Biochemist: What stands out at this site on DNA polymerase III subunit beta?

Structural biologist: A tyrosine on one of the strands, offering both a ring to lean on and a hydroxyl for hydrogen bonding. Every structure here is computed, and every effect reflects a model's assessment of the interface, with nothing measured.

Biochemist: The target sequence is: MKKTFTKVVKSVTKVRPTIAGVHYTNECIEVTDAHVAIIEDLKTPLENSFDILINLEGVPSVANYPELKRIIPTDNKNIFVINIPMLEAITKINKKELYIKLESDGTIGGQKVGEFEQLEGFKYIAFVPKYVLWLLEYAKESGQKERITIELSDSAVNPAVVHFEQPETLNTFVITPIRLRNGQL

The starting design, a 70-residue minibinder, is: MTAEEIIEQFRREKGLTEELARQFFDTVERNGIAKLLMQIEEELPDLTHFQAFRLAVAINEEQKRREAAQ

This is the structural model for those sequences.
């Protein structure tokens, strides 16, 4: 099991025990903490129906698990190619901040972290640094050390998505932004 | 592929020894598929998460088939 899965499950074990596990079906292996979702879709579904949540201690449960596929954006038109070492460095420096803000020029705080291959109405998006580090860890666990492509909405409040093709699965990492105008920060 | 054919593929290609297979059948019978999946990941750490899951399901289905044949 990827270390990123363990981190996601641990983040909700005390707060939302009903989703505190890895969800296995005949079509996917998935995990969420309501801020991040990782969906590993089986290229060839298993023949028998299967639906179980297994916690980190190997305890199975029957859960009303959310339909994570509904939250995957399918029309994000802004294509940003992340430089993994650069985004990791700037994110680690800012690990204790409430957010990091990606601008339409491909910078965070003036530091270039990638380049847009397609820019269609995107202005900015902000993320909690912890979830960016989880994305980058998941990318490395998926064999990507230099670059990943993130698909962004023109809205600063819509989720972003990264895709990873693997030999046996099609993997999707969904990361939700933080709203900058929320005065509760 | 049948559960038996999947298990045989893991025996040929993924280091599933006769001893491990016997332990895995015992685990699924006594403790269920969730404990089996944890054991597979521990004993066969070179398997991907999907491969461990696929083997766990195959062993569970084969155990059910063998029990029904008695």
């Amino acid at each position: 099991m990827k270390k990123t899965f363990t981190k996601v499950v641990k983040s909700v074990t005390k707060v939302r025990p009903t989703i505190a596990g890895v969800h296995y079906t005949n079509e996917c292996i998935e995990v969420t903490d309501a801020h991040v979702a990782i969906i590993e879709d089986l290229k060839t579904p298993l023949e028998n129906s299967f639906d179980i949540l297994i916690n980190l201690e190997g305890v199975p449960s029957v859960a009303n698990y959310p339909e994570l596929k509904r939250i995957i954006p399918t029309d994000n038109k802004n294509i940003f190619v992340i430089n993994i070492p650069m985004l990791e460095a700037i994110t680690k420096i800012n690990k204790k901040e409430l957010y990091i803000k990606l601008e339409s020029d491909g910078t965070i705080g003036g530091q270039k972290v990638g380049e847009f291959e397609q820019l269609e109405g995107f202005k900015y998006i902000a993320f909690v640094p912890k979830y960016v580090l989880w994305l980058l860890e998941y990318a490395k666990e998926s064999g990507q050390k230099e670059r990943i492509t993130i698909e962004l909405s023109d809205s600063a409040v819509n989720p972003a998505v990264v895709h990873f093709e693997q030999p046996e699965t099609l993997n999707t990492f969904v990361i939700t932004p933080i709203r900058l105008r929320n005065g509760q920060l | 592929m049948t559960a038996e054919e999947i298990i045989e593929q893991f025996r040929r290609e993924k280091g599933l020894t006769e001893e491990l297979a016997r332990q895995f059948f015992d685990t699924v019978e006594r403790n269920g598929i969730a404990k089996l999946l944890m054991q597979i990941e521990e004993e066969l750490p070179d398997l991907t998460h999907f491969q461990a899951f696929r083997l766990a399901v195959a062993i569970n289905e084969e155990q059910k088939r063998r029990e029904a044949a008695q």

How do they meet?

Structural biologist: Through the binder's helices 3 and 4. That tyrosine is the target's Y24, and the binder's L37, H49 and F53 gather around it. Each step alters the parent, meaning the best design so far.

Biochemist: The first change is K35F, in helix 3. How does it fare?

Structural biologist: It is predicted to be severely damaging. The parent's K35 donates a hydrogen bond to the backbone of target E57, and with phenylalanine the model cannot place the binder reliably. A flexible, charged side chain probably suits this acidic loop better than a rigid, oily ring. The lysine stays.

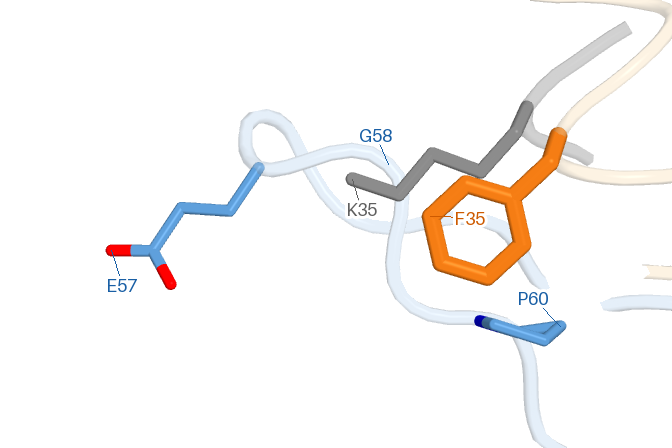
K35F near target E57, G58 and P60, with the old side chain in gray, the new one in orange and target residues in blue. In every panel, a dashed line is a polar contact in that particular model; only those that persist from model to model count as bonds in the text.

Biochemist: What about Q51H, in helix 4?

Structural biologist: That is predicted to be damaging. Q51 only grazes target E168, yet the histidine variant has no dependable bound arrangement. So faint a contact doesn't explain the loss, and the parent is unchanged.

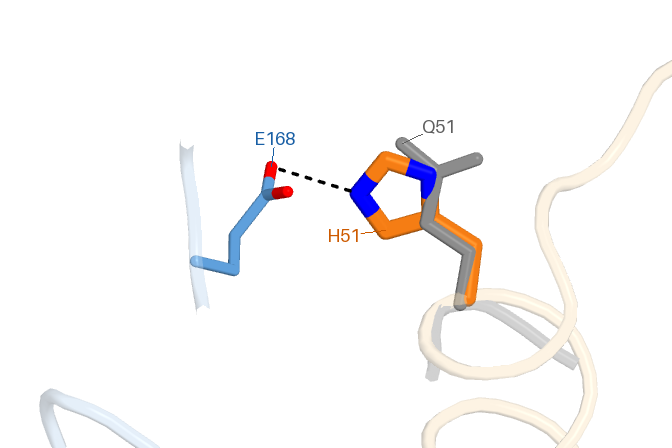
Q51H beside target E168.

Biochemist: And F53M, on the same helix?

Structural biologist: The change is predicted to be very damaging. F53 nestles among target Y24, I29, L46 and F50, a hydrophobic patch built from strand and loop residues. With methionine, the position of the binder becomes uncertain. It is hydrophobic too, but presumably its narrow chain cannot cover the patch as a broad ring does. F53 is retained.

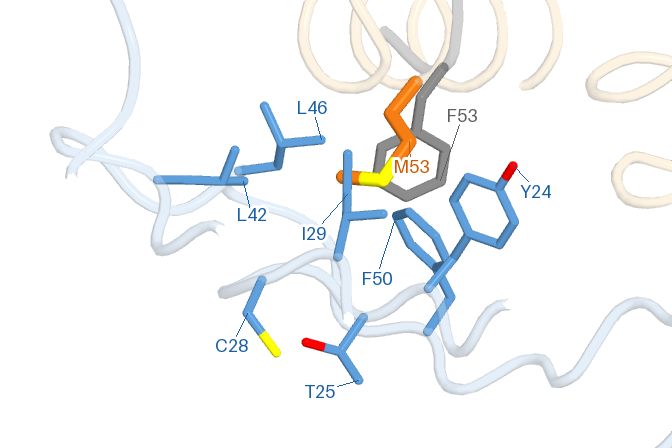
F53M among target Y24, T25, C28, I29, L42, L46 and F50.

Biochemist: Back in helix 3, what does M38F do?

Structural biologist: It is predicted to be damaging. M38 lies against target E57 and G58. Phenylalanine keeps those contacts and adds L56, but the binder's H49 loses touch with target F5. The stiff ring may shift the binder a little while offering the loop's polar backbone nothing to bond with. The parent keeps methionine.

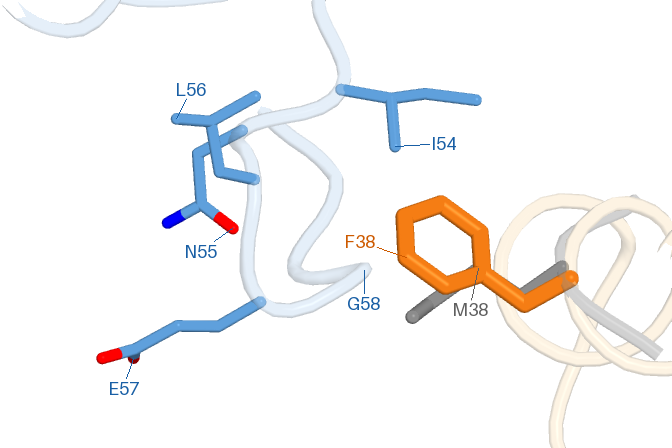
M38F alongside target I54, N55, L56, E57 and G58.

Biochemist: How about V57Y, in helix 4?

Structural biologist: This one is predicted to be advantageous. Valine reaches only target L46. Tyrosine rests against L46, N48 and F50 and hydrogen bonds to the backbone of N48, so it plausibly helps by engaging both the oily and the polar parts of that loop.

Elsewhere, the backbone of the binder's M1 bonds to target E47, binder F50 meets target I29, and binder E61 settles against target N48, although K35 gives up its bond to target E57. The V57Y design becomes the parent.

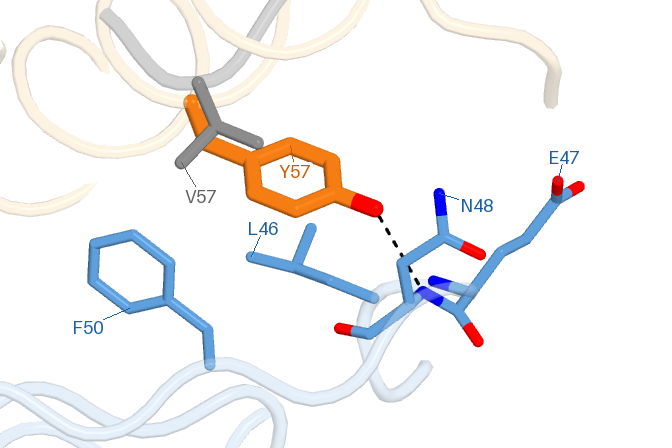
V57Y beside target L46, E47, N48 and F50.

Biochemist: What happens with H49E, earlier in that helix?

Structural biologist: The step is predicted to be strongly damaging. H49 touches target M1, F5 and Y24 and hydrogen bonds to Y24. Glutamate leaves Y24, lies against M1, K2 and F5, bonds to the backbone of M1 and K2, and forms a salt bridge with K2. Binder F53 also reaches target T25.

Against that, the binder loses the bonds from its M1 to target E47 and from its E41 to target M1, along with its F50 contact with target I29. A negative charge may also sit badly near target E40. Even an attractive salt bridge doesn't guarantee a gain, and the parent stands.

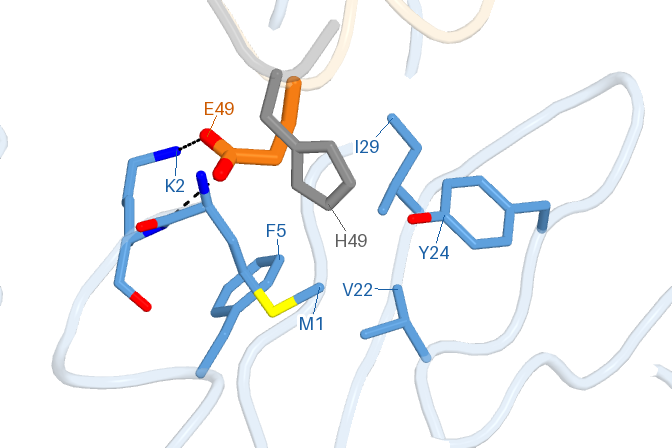
H49E with target M1, K2, F5, V22, Y24 and I29.

Biochemist: And H49N, at the same position?

Structural biologist: Asparagine is predicted to be advantageous. It trades the histidine's contacts for hydrogen bonds to the backbone of target K2 and to E40. A small neutral amide can both donate and accept, which probably suits a spot between exposed backbone and an acid.

K35 regains its bond to target E57, F53 reaches target T25, and E41 now rests on target M1 without bonding to it. In fact, the contacts lost elsewhere are the same as with glutamate, so those losses alone cannot explain the previous result. H49N joins V57Y in the parent.

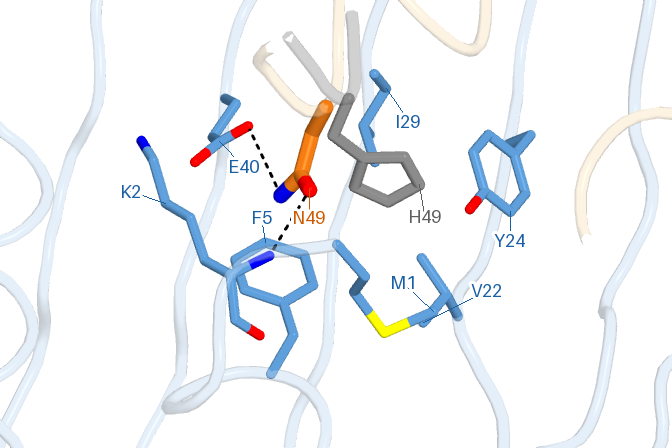
H49N with target M1, K2, F5, V22, Y24, I29 and E40.

Biochemist: What is the effect of A34I, in helix 3?

Structural biologist: It is predicted to be highly damaging. A34 sets its methyl group against target I54 and P60, and the isoleucine variant yields no trustworthy complex. The likely reason is space: where a helix lies this close, a branched side chain could prop the surfaces apart. Alanine remains.

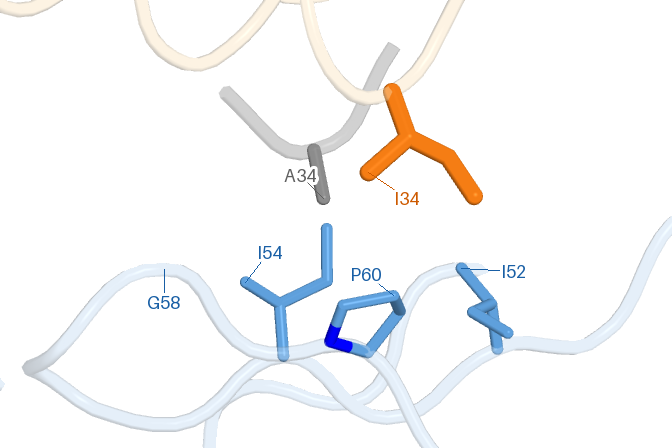
A34I facing target I52, I54, G58 and P60.

Biochemist: One turn along, what about L37S?

Structural biologist: That is predicted to be severely damaging. L37 leans on target Y24, and with serine the model finds no convincing fit. A short polar side chain would presumably leave the ring uncovered and a gap in the interface. The parent keeps leucine.

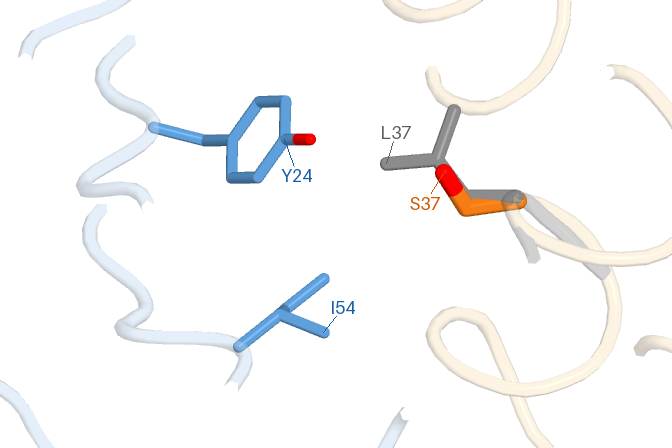
L37S near target Y24 and I54.

Biochemist: Returning to helix 4, how does N49I fare?

Structural biologist: Isoleucine is predicted to be very damaging. N49 bonds to target E40 and the backbone of K2, whereas the variant cannot be positioned with any assurance. Its side chain can make neither bond and may bury those polar groups without partners. N49 is kept.

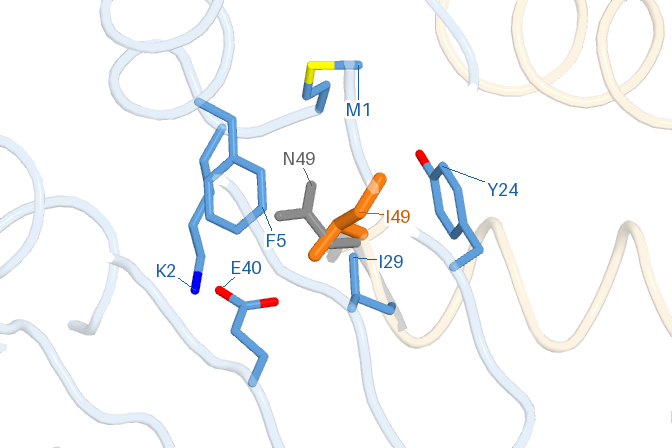
N49I, laid onto the earlier design's pose, with target M1, K2, F5, Y24, I29 and E40.

Biochemist: And F53I?

Structural biologist: This change is predicted to be strongly damaging. F53 now spans target Y24, T25, I29, L46 and F50, and replacing it again leaves the binding arrangement unresolved. Since neither methionine nor isoleucine substitutes, the patch seems to need the size and flatness of the ring as well as its hydrophobicity. Phenylalanine stays.

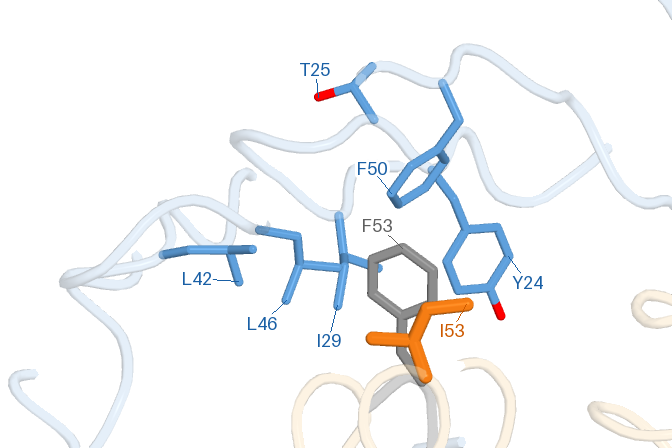
F53I among target Y24, T25, I29, L42, L46 and F50.

Biochemist: What does M38R do in helix 3?

Structural biologist: Arginine is predicted to be advantageous. Where methionine lay against target E57 and G58, arginine lies against M1 and I54 and hydrogen bonds to Y24 and to the backbone of I54 and N55. The binder's K35 also gains contact with target G58.

No salt bridge appears, so the benefit probably comes from a long side chain carrying hydrogen bond donors, which methionine and phenylalanine both lack. M38R is carried forward with V57Y and H49N.

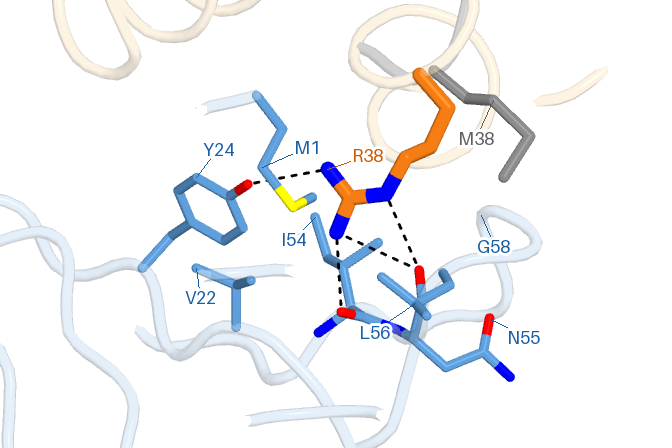
M38R with target M1, V22, Y24, I54, N55, L56 and G58.

Biochemist: What about its neighbor on the helix, with E41I?

Structural biologist: The step is predicted to be highly damaging. Both glutamate and isoleucine touch target M1, so little changes directly. But the binder's R38 loses its contact with target M1 and its bonds to Y24 and the I54 backbone. E41 sits about a turn from R38, and its charge may hold the arginine in position. The parent retains E41.

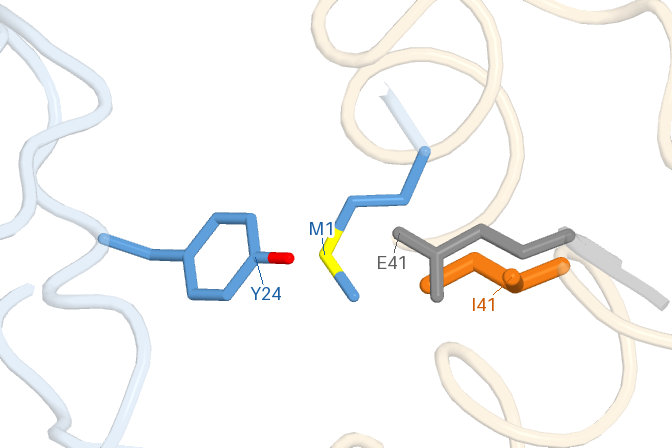
E41I beside target M1 and Y24.

Biochemist: How does Q51M fare in helix 4?

Structural biologist: It is predicted to be tolerated, leaving things about level. Glutamine's light brush with target E168 gives way to no lasting target contact, which suggests that touch is dispensable. Why histidine did harm here remains unexplained. With no gain, Q51 stays.

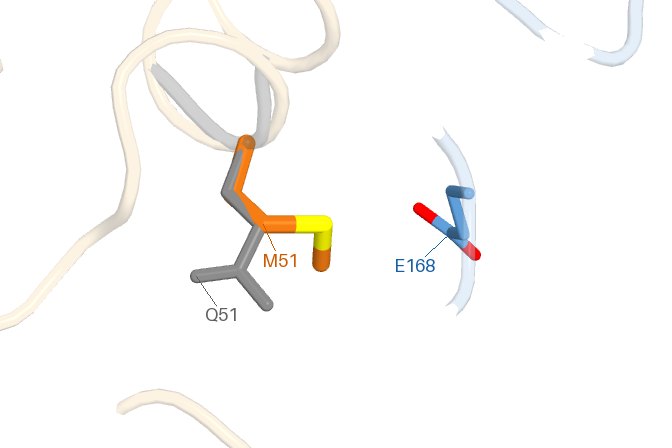
Q51M near target E168.

Biochemist: And Y57D, further along?

Structural biologist: Aspartate is predicted to be tolerated, with essentially no change. In this parent, Y57 touches target L46 and F50 and bonds to both the backbone and side chain of N48. Aspartate drops the backbone bond but keeps the rest, while binder N49 gains contact with target I29 and binder E61 with target N48.

So the ring seems unnecessary here. What tyrosine and aspartate share, and valine lacked, is contact with target F50 and a hydrogen bond to N48. The parent keeps tyrosine.

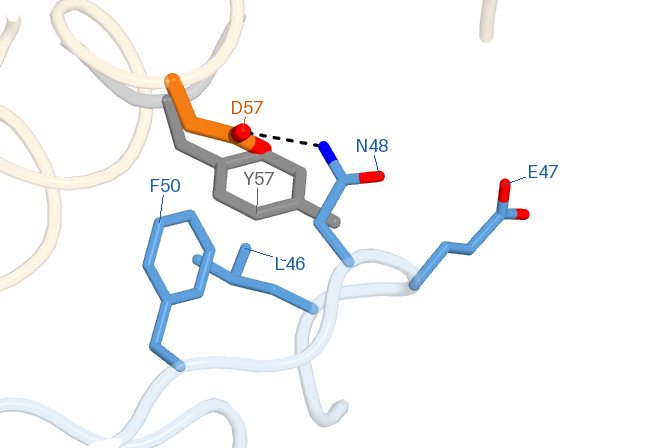
Y57D beside target L46, E47, N48 and F50.

Biochemist: Which design comes out best overall?

Structural biologist: The one carrying M38R+H49N+V57Y. It is predicted to be far better than the start, and its interface is modelled with confidence.

Its sequence is: MTAEEIIEQFRREKGLTEELARQFFDTVERNGIAKLLRQIEEELPDLTNFQAFRLAYAINEEQKRREAAQ

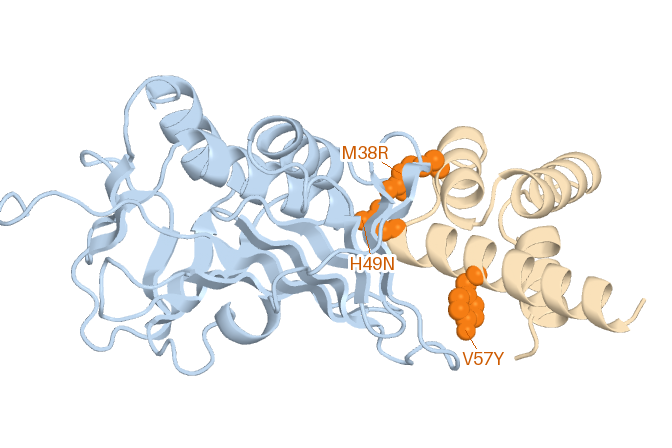
The whole final complex, with the target in pale blue, the binder in pale orange and side chains that differ from the start as orange spheres.

Biochemist: What does this target want from a binder?

Structural biologist: The predictions favor a closely fitted hydrophobic center: aromatic F53 on the patch around target Y24, I29, L46 and F50, L37 against Y24, and small A34 against I54 and P60. The binder's I33, F50 and E61 also make contacts, but no step tests them.

Around that center, they favor well-placed hydrogen bonds. Binder position 38 suits arginine, reaching target Y24 and the backbone of I54 and N55, with E41 beside it as likely support. Position 49 suits a small neutral amide between target K2 and E40. Position 57 suits a polar group that reaches target N48, and position 35 suits lysine by the target's E57 loop.

They disfavor methionine or isoleucine at 53, bulk at 34, a small polar residue at 37, phenylalanine at 35 or 38, glutamate or isoleucine at 49, isoleucine at 41, and histidine at 51.